# Antibody edits against a Desulfovibrionaceae capsid cement protein

The target is a capsid cement protein from Desulfovibrionaceae.

Target sequence: MPYYESSRVTLIAAETIARASFVKLEADGLKVCGAADTPIGFTELGAQDAGEHVCVRLINSQGTFEARSTGSIATGSLVMLAEGGAVAPHSDGALAVGIALSPADNGDFLQIVPIFDRSAAAGA

Starting antibody Fv, numbered sequentially along each chain: VH: EVQLVQSGAEVKKPGASVKVSCKASGYTFTSYGMHWVRQAPGQGLEWIGGILTEYGVGFYRRKFQGRVTMTADTSTSTVYMELSSLRSEDTAVYYCARGLGEVSMAFDYWGQGTLVTVSS VL: DVQVTQSPSSLSASVGDRVTITCRSSQSYLNLQGIYEFSWYLHKPGKAPQLLIYEVSNRLSGVPDRFSGSGSGTDFTLTISSLQPEDFATYYCQQAINLLATFGQGTKVEIK

Backbone model:
Amino acid sequence: MPYYESSRVTLIAAETIARASFVKLEADGLKVCGAADTPIGFTELGAQDAGEHVCVRLINSQGTFEARSTGSIATGSLVMLAEGGAVAPHSDGALAVGIALSPADNGDFLQIVPIFDRSAAAGA
Amino acid sequence: EVQLVQSGAEVKKPGASVKVSCKASGYTFTSYGMHWVRQAPGQGLEWIGGILTEYGVGFYRRKFQGRVTMTADTSTSTVYMELSSLRSEDTAVYYCARGLGEVSMAFDYWGQGTLVTVSS
Amino acid sequence: DVQVTQSPSSLSASVGDRVTITCRSSQSYLNLQGIYEFSWYLHKPGKAPQLLIYEVSNRLSGVPDRFSGSGSGTDFTLTISSLQPEDFATYYCQQAINLLATFGQGTKVEIK
Repeated sequence: MPYYESSRVTLIAAETIARASFVKLEADGLKVCGAADTPIGFTELGAQDAGEHVCVRLINSQGTFEARSTGSIATGSLVMLAEGGAVAPHSDGALAVGIALSPADNGDFLQIVPIFDRSAAAGA
Repeated sequence: EVQLVQSGAEVKKPGASVKVSCKASGYTFTSYGMHWVRQAPGQGLEWIGGILTEYGVGFYRRKFQGRVTMTADTSTSTVYMELSSLRSEDTAVYYCARGLGEVSMAFDYWGQGTLVTVSS
Repeated sequence: DVQVTQSPSSLSASVGDRVTITCRSSQSYLNLQGIYEFSWYLHKPGKAPQLLIYEVSNRLSGVPDRFSGSGSGTDFTLTISSLQPEDFATYYCQQAINLLATFGQGTKVEIK
């Protein structure tokens, strides 16, 4: 795996962020994504408090992310953002954030491949 | 040199299945997604689905969901597409095509095509 | 499903002509990186399709600079600035949304 796909940055949390969350960056810091947000990336560990340093995997990073499901997801199906930085089964018209590598029910964790990483050069 | 070499032409009856292979060479197989695109006589190109070769996970156009399965054998750098419950309208040339990356939907290298004929 | 309509369906042209082919999608989609996933392919009888342009305007390495792509929103254009004998072929556009690829119906470029 090429090392530059570890497009990671350390950012300051503006709020509590649950582990395994999609995140956005606002003027006062890193926040959890809601369903309508555009993520800058995701964090595996989250933040217990505002002011904590958080390692964020940017949207162009390679590899997989362990996401939290809010619904029933089959392997190979698309997922979209849900509230709380989680994912939901994809519905027509929504922007997908990943494709599932494992099945999940509501409340489960699953591995996804983020589909916003588009570069083969990053993987070459 | 990057090459994608497909298995030979097939003739099938309605209701049967066909399994077409696509052997890749000249690059790191698991760094690029593989896709299948078909062209029926007198028609344009139609994307069927793809597979994340690193993970062995297929994803398909809704029209084909339930009838198509894509698999990858990383030890031989080969992708397979199996299409079941064949109908006459499945008669087409089937191409495998490599994405520019694992999740890229632009296809830079293509196989030579495999004619599948479905007739009674 | 997304519909991608290509025009014209065919055209006749001479070597040296400027050729313009357009595609219109039923839906405008920017991916999470703010990029239109829109590509152009060339297809000759008896050969596999060949990628020319990806992400609207990026020429694949080895593609001559007479091929250019442009567009935004729902409208995209392939231009061949000076048609060459090897350019007589059928051209396809392709939009990708959420790992779903949709091709236009094709434009056949024939010798006048």

All structures and outcomes here come from computation, and no affinity has been measured.

## Light CDR1 and heavy CDR2

Round 1 changes heavy leucine 52 to phenylalanine and light leucine 32 to isoleucine. Predicted affinity is far lower than for the starting design, which remains the reference. In that design, heavy Leu52 rests against target Val113, and light Leu32 covers a hydrophobic patch of target Leu95, Val97 and Phe116. The edited antibody cannot be placed reliably on the target, so there are no new contacts to read. The larger ring or the branch nearer the backbone could spoil the fit, but the pair does not separate them.

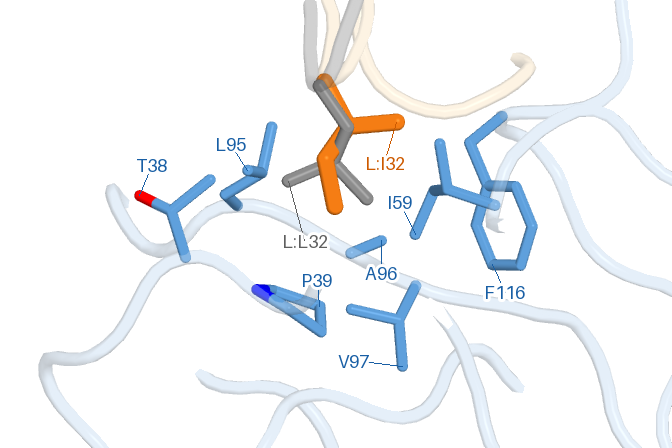
Light leucine 32 to isoleucine near target Leu95, Val97 and Phe116, with the old side chain gray, the new one orange and target residues blue. In every panel, a dashed line is a polar contact in that particular model; the text counts only contacts that most of the models share.

Round 2 takes light leucine 30 to glutamine, and predicted affinity is essentially unchanged. The leucine only grazes target Leu95, and the glutamine finds no lasting partner, which suggests a peripheral position. Light Asn98 also loses its hydrogen bond to target His90, at no evident cost. The edit is not kept.

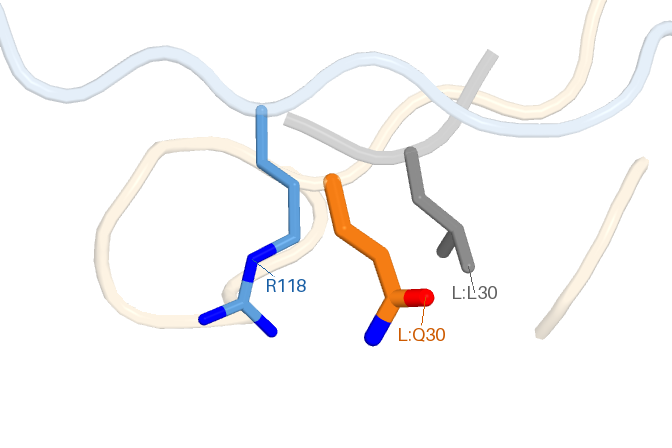
Light leucine 30 to glutamine, with target Arg118.

In round 3, light glutamine 33 goes to phenylalanine. The calculation has no real preference, so the reference stands. The glutamine hydrogen-bonds to the backbone of target Phe116 and lies against that residue and Arg118. The ring gives up the bond but reaches target Ile59 and Asn60 while staying on Phe116, so new packing may offset the lost polar contact.

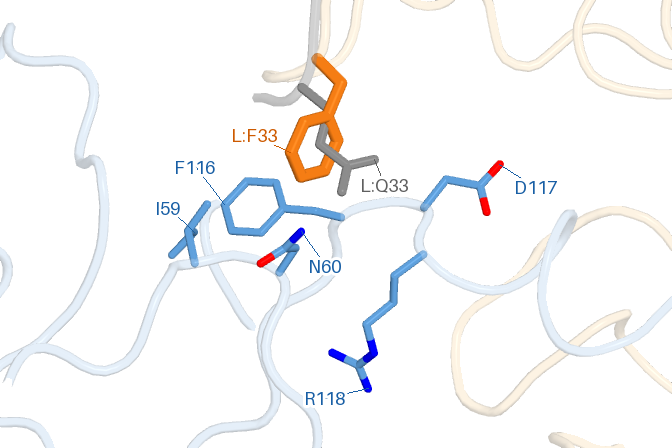
Light glutamine 33 to phenylalanine, beside target Ile59, Asn60, Phe116 and Arg118.

Light isoleucine 35 to arginine, in round 4, is expected to leave affinity about where it was and is set aside. The isoleucine just brushes target Arg118, and the new arginine makes no persistent contact. Its flexible side chain can presumably keep clear of the like charge.

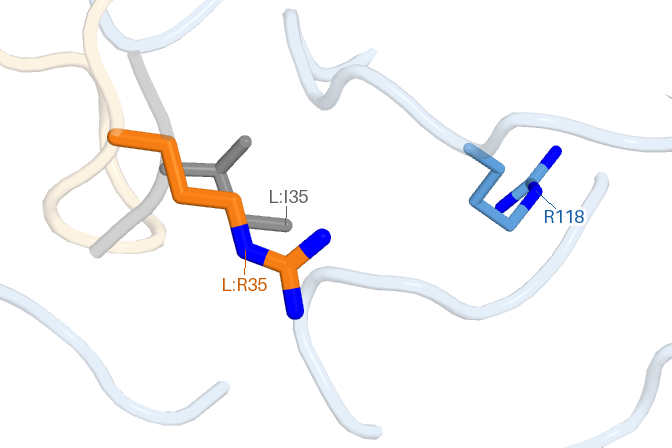
Light isoleucine 35 to arginine, near target Arg118.

## Heavy CDR2 and the surrounding loops

Round 5 changes heavy tyrosine 55 to leucine, which is predicted to weaken binding greatly and is dropped. The CDR2 tyrosine spans target Thr64, Leu101 and Val113; with leucine, no trustworthy arrangement of the complex emerges. Hydrophobicity alone seems insufficient here, and the reach and flat face of the ring probably matter.

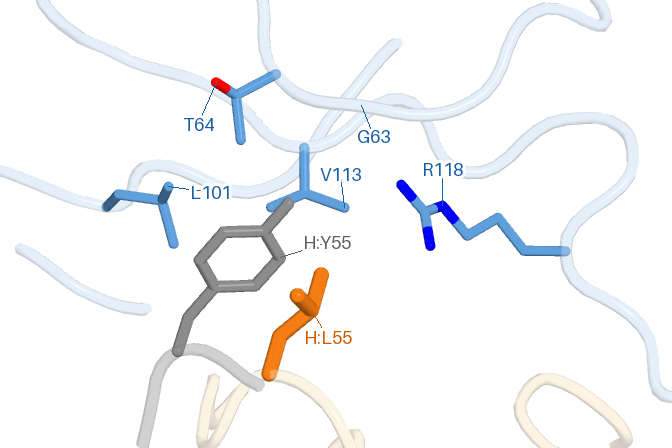
Heavy tyrosine 55 to leucine, among target Thr64, Leu101 and Val113.

Round 6 pairs heavy tyrosine 32 to phenylalanine with light leucine 32 to methionine, one edit in each CDR1. By the model, binding is about as likely as before, and neither is carried forward. Heavy Phe32 loses the tyrosine's contact with target Ala120, while light Met32 holds target Leu95 and Val97 but lets go of Phe116. A flexible hydrophobic chain appears to be an adequate substitute on this patch.

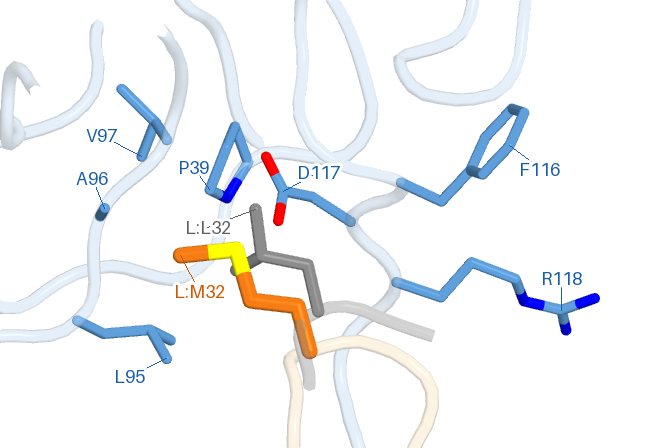
Light leucine 32 to methionine, with target Leu95, Val97 and Phe116.

Heavy valine 57 to phenylalanine follows in round 7 and is strongly disfavored by the calculation. The valine, in CDR2, sits against target Thr75 and Leu101. The model cannot dock the variant with confidence, so crowding by the much larger ring is only an inference. Valine stays.

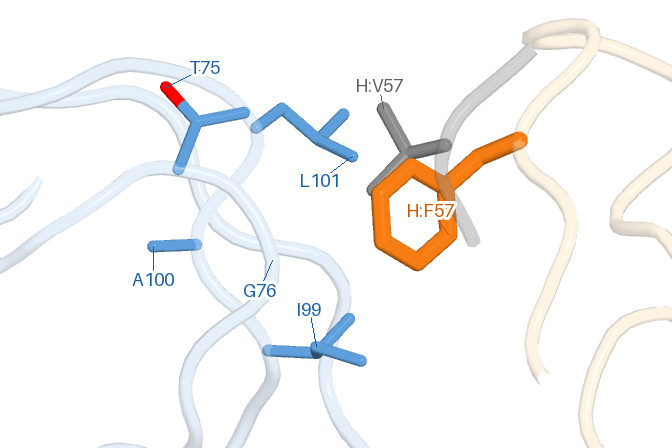
Heavy valine 57 to phenylalanine, near target Thr75, Ile99 and Leu101.

Round 8 takes light leucine 100 to glutamine in CDR3, with no appreciable change in predicted affinity. Neither side chain keeps hold of the target, and the reference is retained.

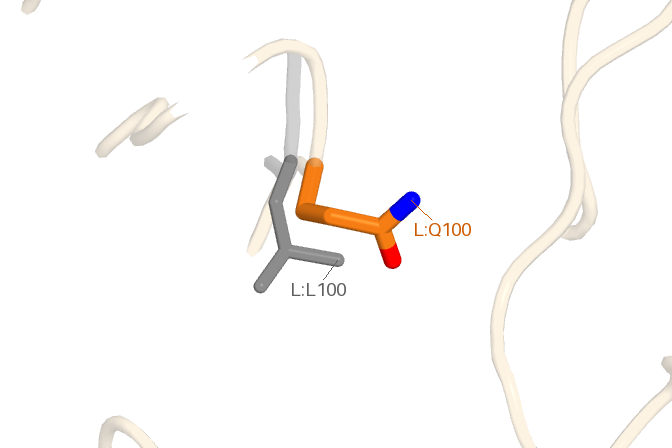
Light leucine 100 to glutamine, with no target residue close enough to show.

Round 9 combines heavy glycine 56 to lysine with light leucine 32 to methionine. The calculation is again indifferent, and both are left behind. Heavy position 56, in CDR2, has no stable target contact with either residue. This time light Met32 lies on target Pro39 and Phe116, leaving Leu95 and Val97, and the bond from light Asn98 to target His90 is lost. Methionine seems to have no single preferred seat on the patch.

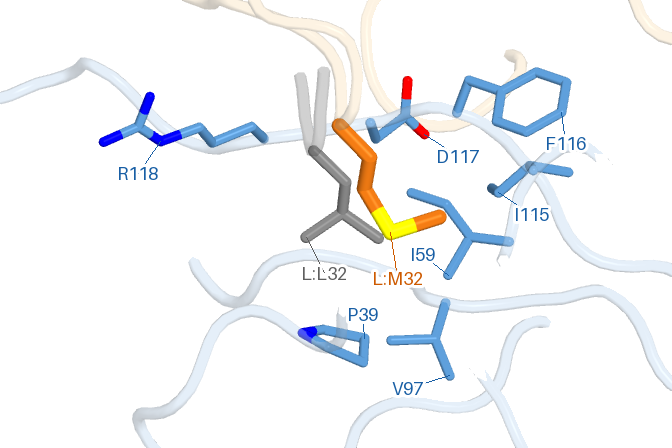
Light leucine 32 to methionine, beside target Pro39, Val97 and Phe116.

## The CDR3 loops and their neighbours

Round 10 changes heavy valine 103 to histidine. This is expected to reduce affinity and is discarded. The valine makes only glancing contact with target Val113, Pro114 and Asp117. Histidine settles against Val113, but heavy Val57 loses target Thr75, and light Glu37 comes close to the similarly charged target Asp117. The bulkier residue may be shifting the antibody at the expense of other contacts.

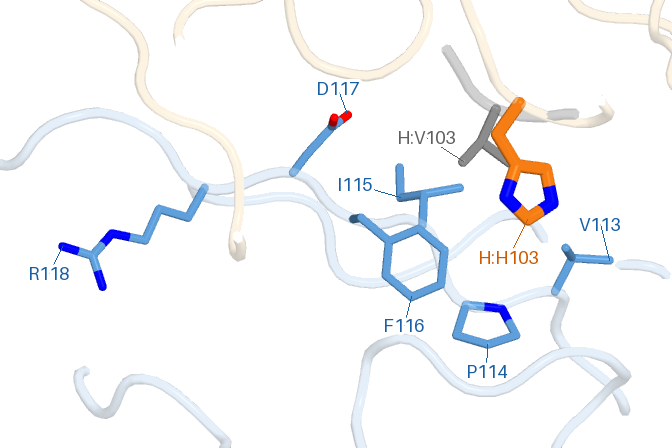
Heavy valine 103 to histidine, along target Val113 through Arg118.

In round 11, heavy valine 103 goes to threonine and light glutamine 33 to leucine. Predicted affinity is higher, and this design becomes the reference. Threonine is about the size of valine, but adds a hydroxyl and now hydrogen-bonds to the backbone of target Phe116. Light Leu33 stays against Phe116 while losing the glutamine's backbone bond and its contact with target Arg118. The new heavy-chain bond is a plausible source of the gain, though neither edit is tested alone.

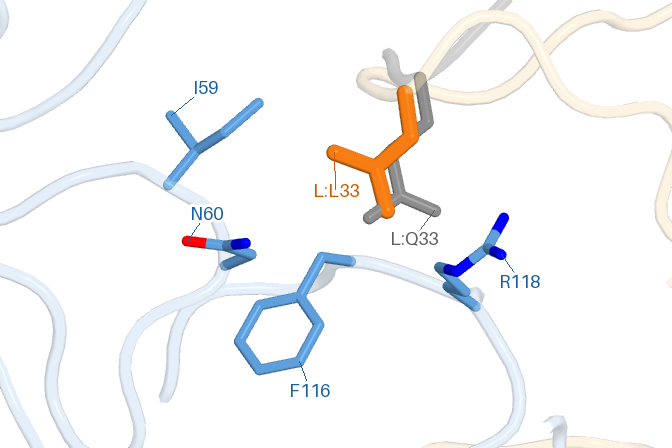
Light glutamine 33 to leucine, with target Ile59, Asn60, Phe116 and Arg118.

Round 12 takes heavy leucine 52 to isoleucine and light leucine 99 to alanine. Together they are predicted to strengthen binding, and both join the reference. Heavy residue 52 moves its contact from target Val113 to Ile99, while the shortened light residue 99 withdraws from Ile99 and keeps target Ile115. Heavy Thr103 now meets Val113, which heavy Tyr55 releases, and switches its backbone bond from target Phe116 to Pro114. One edit may make room for the other, so the credit belongs to the pair.

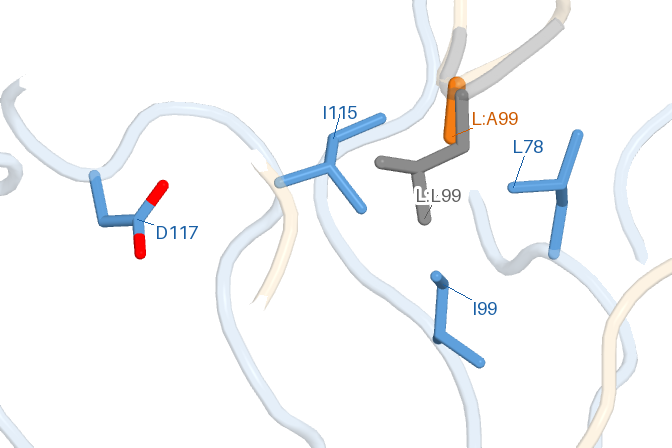
Light leucine 99 to alanine, near target Leu78, Ile99 and Ile115.

Round 13 changes heavy threonine 103 to methionine and light asparagine 98 to histidine. The result is less likely to bind, by the model, and the reference holds. Methionine touches target Ile99 and Val113 but loses the bond to Pro114. Histidine lies against target Leu78 and Ala96, without the asparagine's hydrogen bonds to His90 and the backbone of Ala94 and Ala96. Elsewhere, the backbone of heavy Glu102 loses a bond to target Asp117, and light Leu33 and Tyr54 part from target Asn60 and Ser119, respectively. Trading hydrogen bonds for bulk looks costly, although either edit could be responsible.

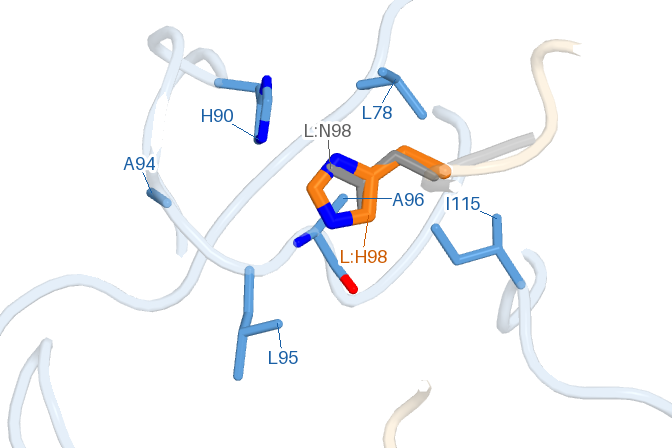
Light asparagine 98 to histidine, among target Leu78, His90, Ala94 and Ala96.

Light leucine 100 to asparagine, in round 14, is favored by the calculation and enters the reference. Neither residue engages the target steadily, and the only change noted is that light Tyr54 leaves target Ser119. The contacts do not explain this gain.

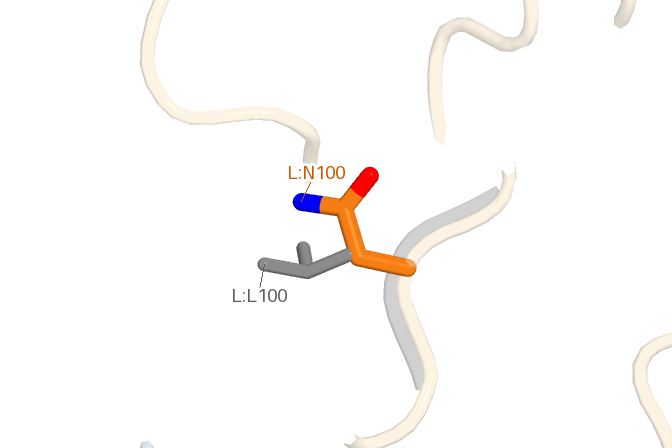
Light leucine 100 to asparagine, with no target residue within drawing range.

## Light CDR1 at target Leu95 and Val97

Round 15 changes light leucine 32 to tyrosine, which is expected to enhance affinity and is kept. In the reference, the leucine contacts target Pro39, Leu95 and Val97. Tyrosine retains these and extends to Thr38 and Phe116. Light Leu33 also gains target Ile59, and heavy Leu100 gains target Ala121. A broad ring apparently covers at once a patch that leucine and methionine cover only in part.

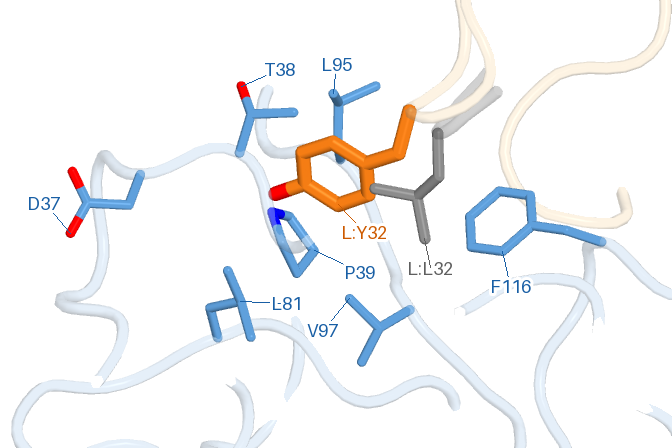
Light leucine 32 to tyrosine, with target Thr38, Pro39, Leu95, Val97 and Phe116.

## The whole interface

The best design overall is the one from round 15, with far higher predicted affinity than the start and a confidently modelled interface. It carries heavy Ile52 and Thr103 with light Tyr32, Leu33, Ala99 and Asn100.

Final sequence: VH: EVQLVQSGAEVKKPGASVKVSCKASGYTFTSYGMHWVRQAPGQGLEWIGGIITEYGVGFYRRKFQGRVTMTADTSTSTVYMELSSLRSEDTAVYYCARGLGETSMAFDYWGQGTLVTVSS VL: DVQVTQSPSSLSASVGDRVTITCRSSQSYLNYLGIYEFSWYLHKPGKAPQLLIYEVSNRLSGVPDRFSGSGSGTDFTLTISSLQPEDFATYYCQQAINANATFGQGTKVEIK

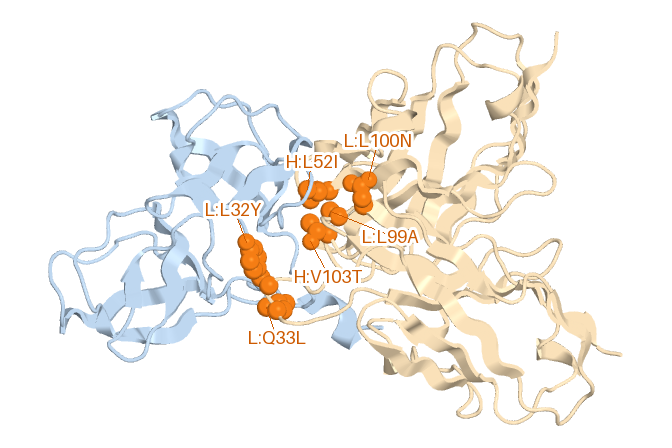
The final complex, with the target pale blue, the antibody pale orange and side chains that differ from the start as orange spheres.

The predictions favor closely fitted hydrophobic contacts, supported by hydrogen bonds to the target's backbone. On the light chain, that means tyrosine at 32 across the target patch around Leu95, Val97 and Phe116, and asparagine at 98 bonding to target His90, Ala94 and Ala96. Light 33 accepts a hydrophobic residue beside target Phe116. On the heavy chain, they favor tyrosine at 55 and compact valine at 57 against target Leu101, with a small hydrogen-bonding residue at 103. Heavy Ile52 and light Ala99 are favored as a pair, and light Asn100 for no visible reason. Heavy Phe59 on target Ile99, and salt bridges from heavy Arg62 to target Asp92 and light Glu55 to target Arg118, also feature in the model but are untested.

The calculations argue against leucine in place of the ring at heavy 55, and against bulky rings at heavy 57 or 103. They also disfavor heavy Phe52 combined with light Ile32, and heavy Met103 combined with light His98.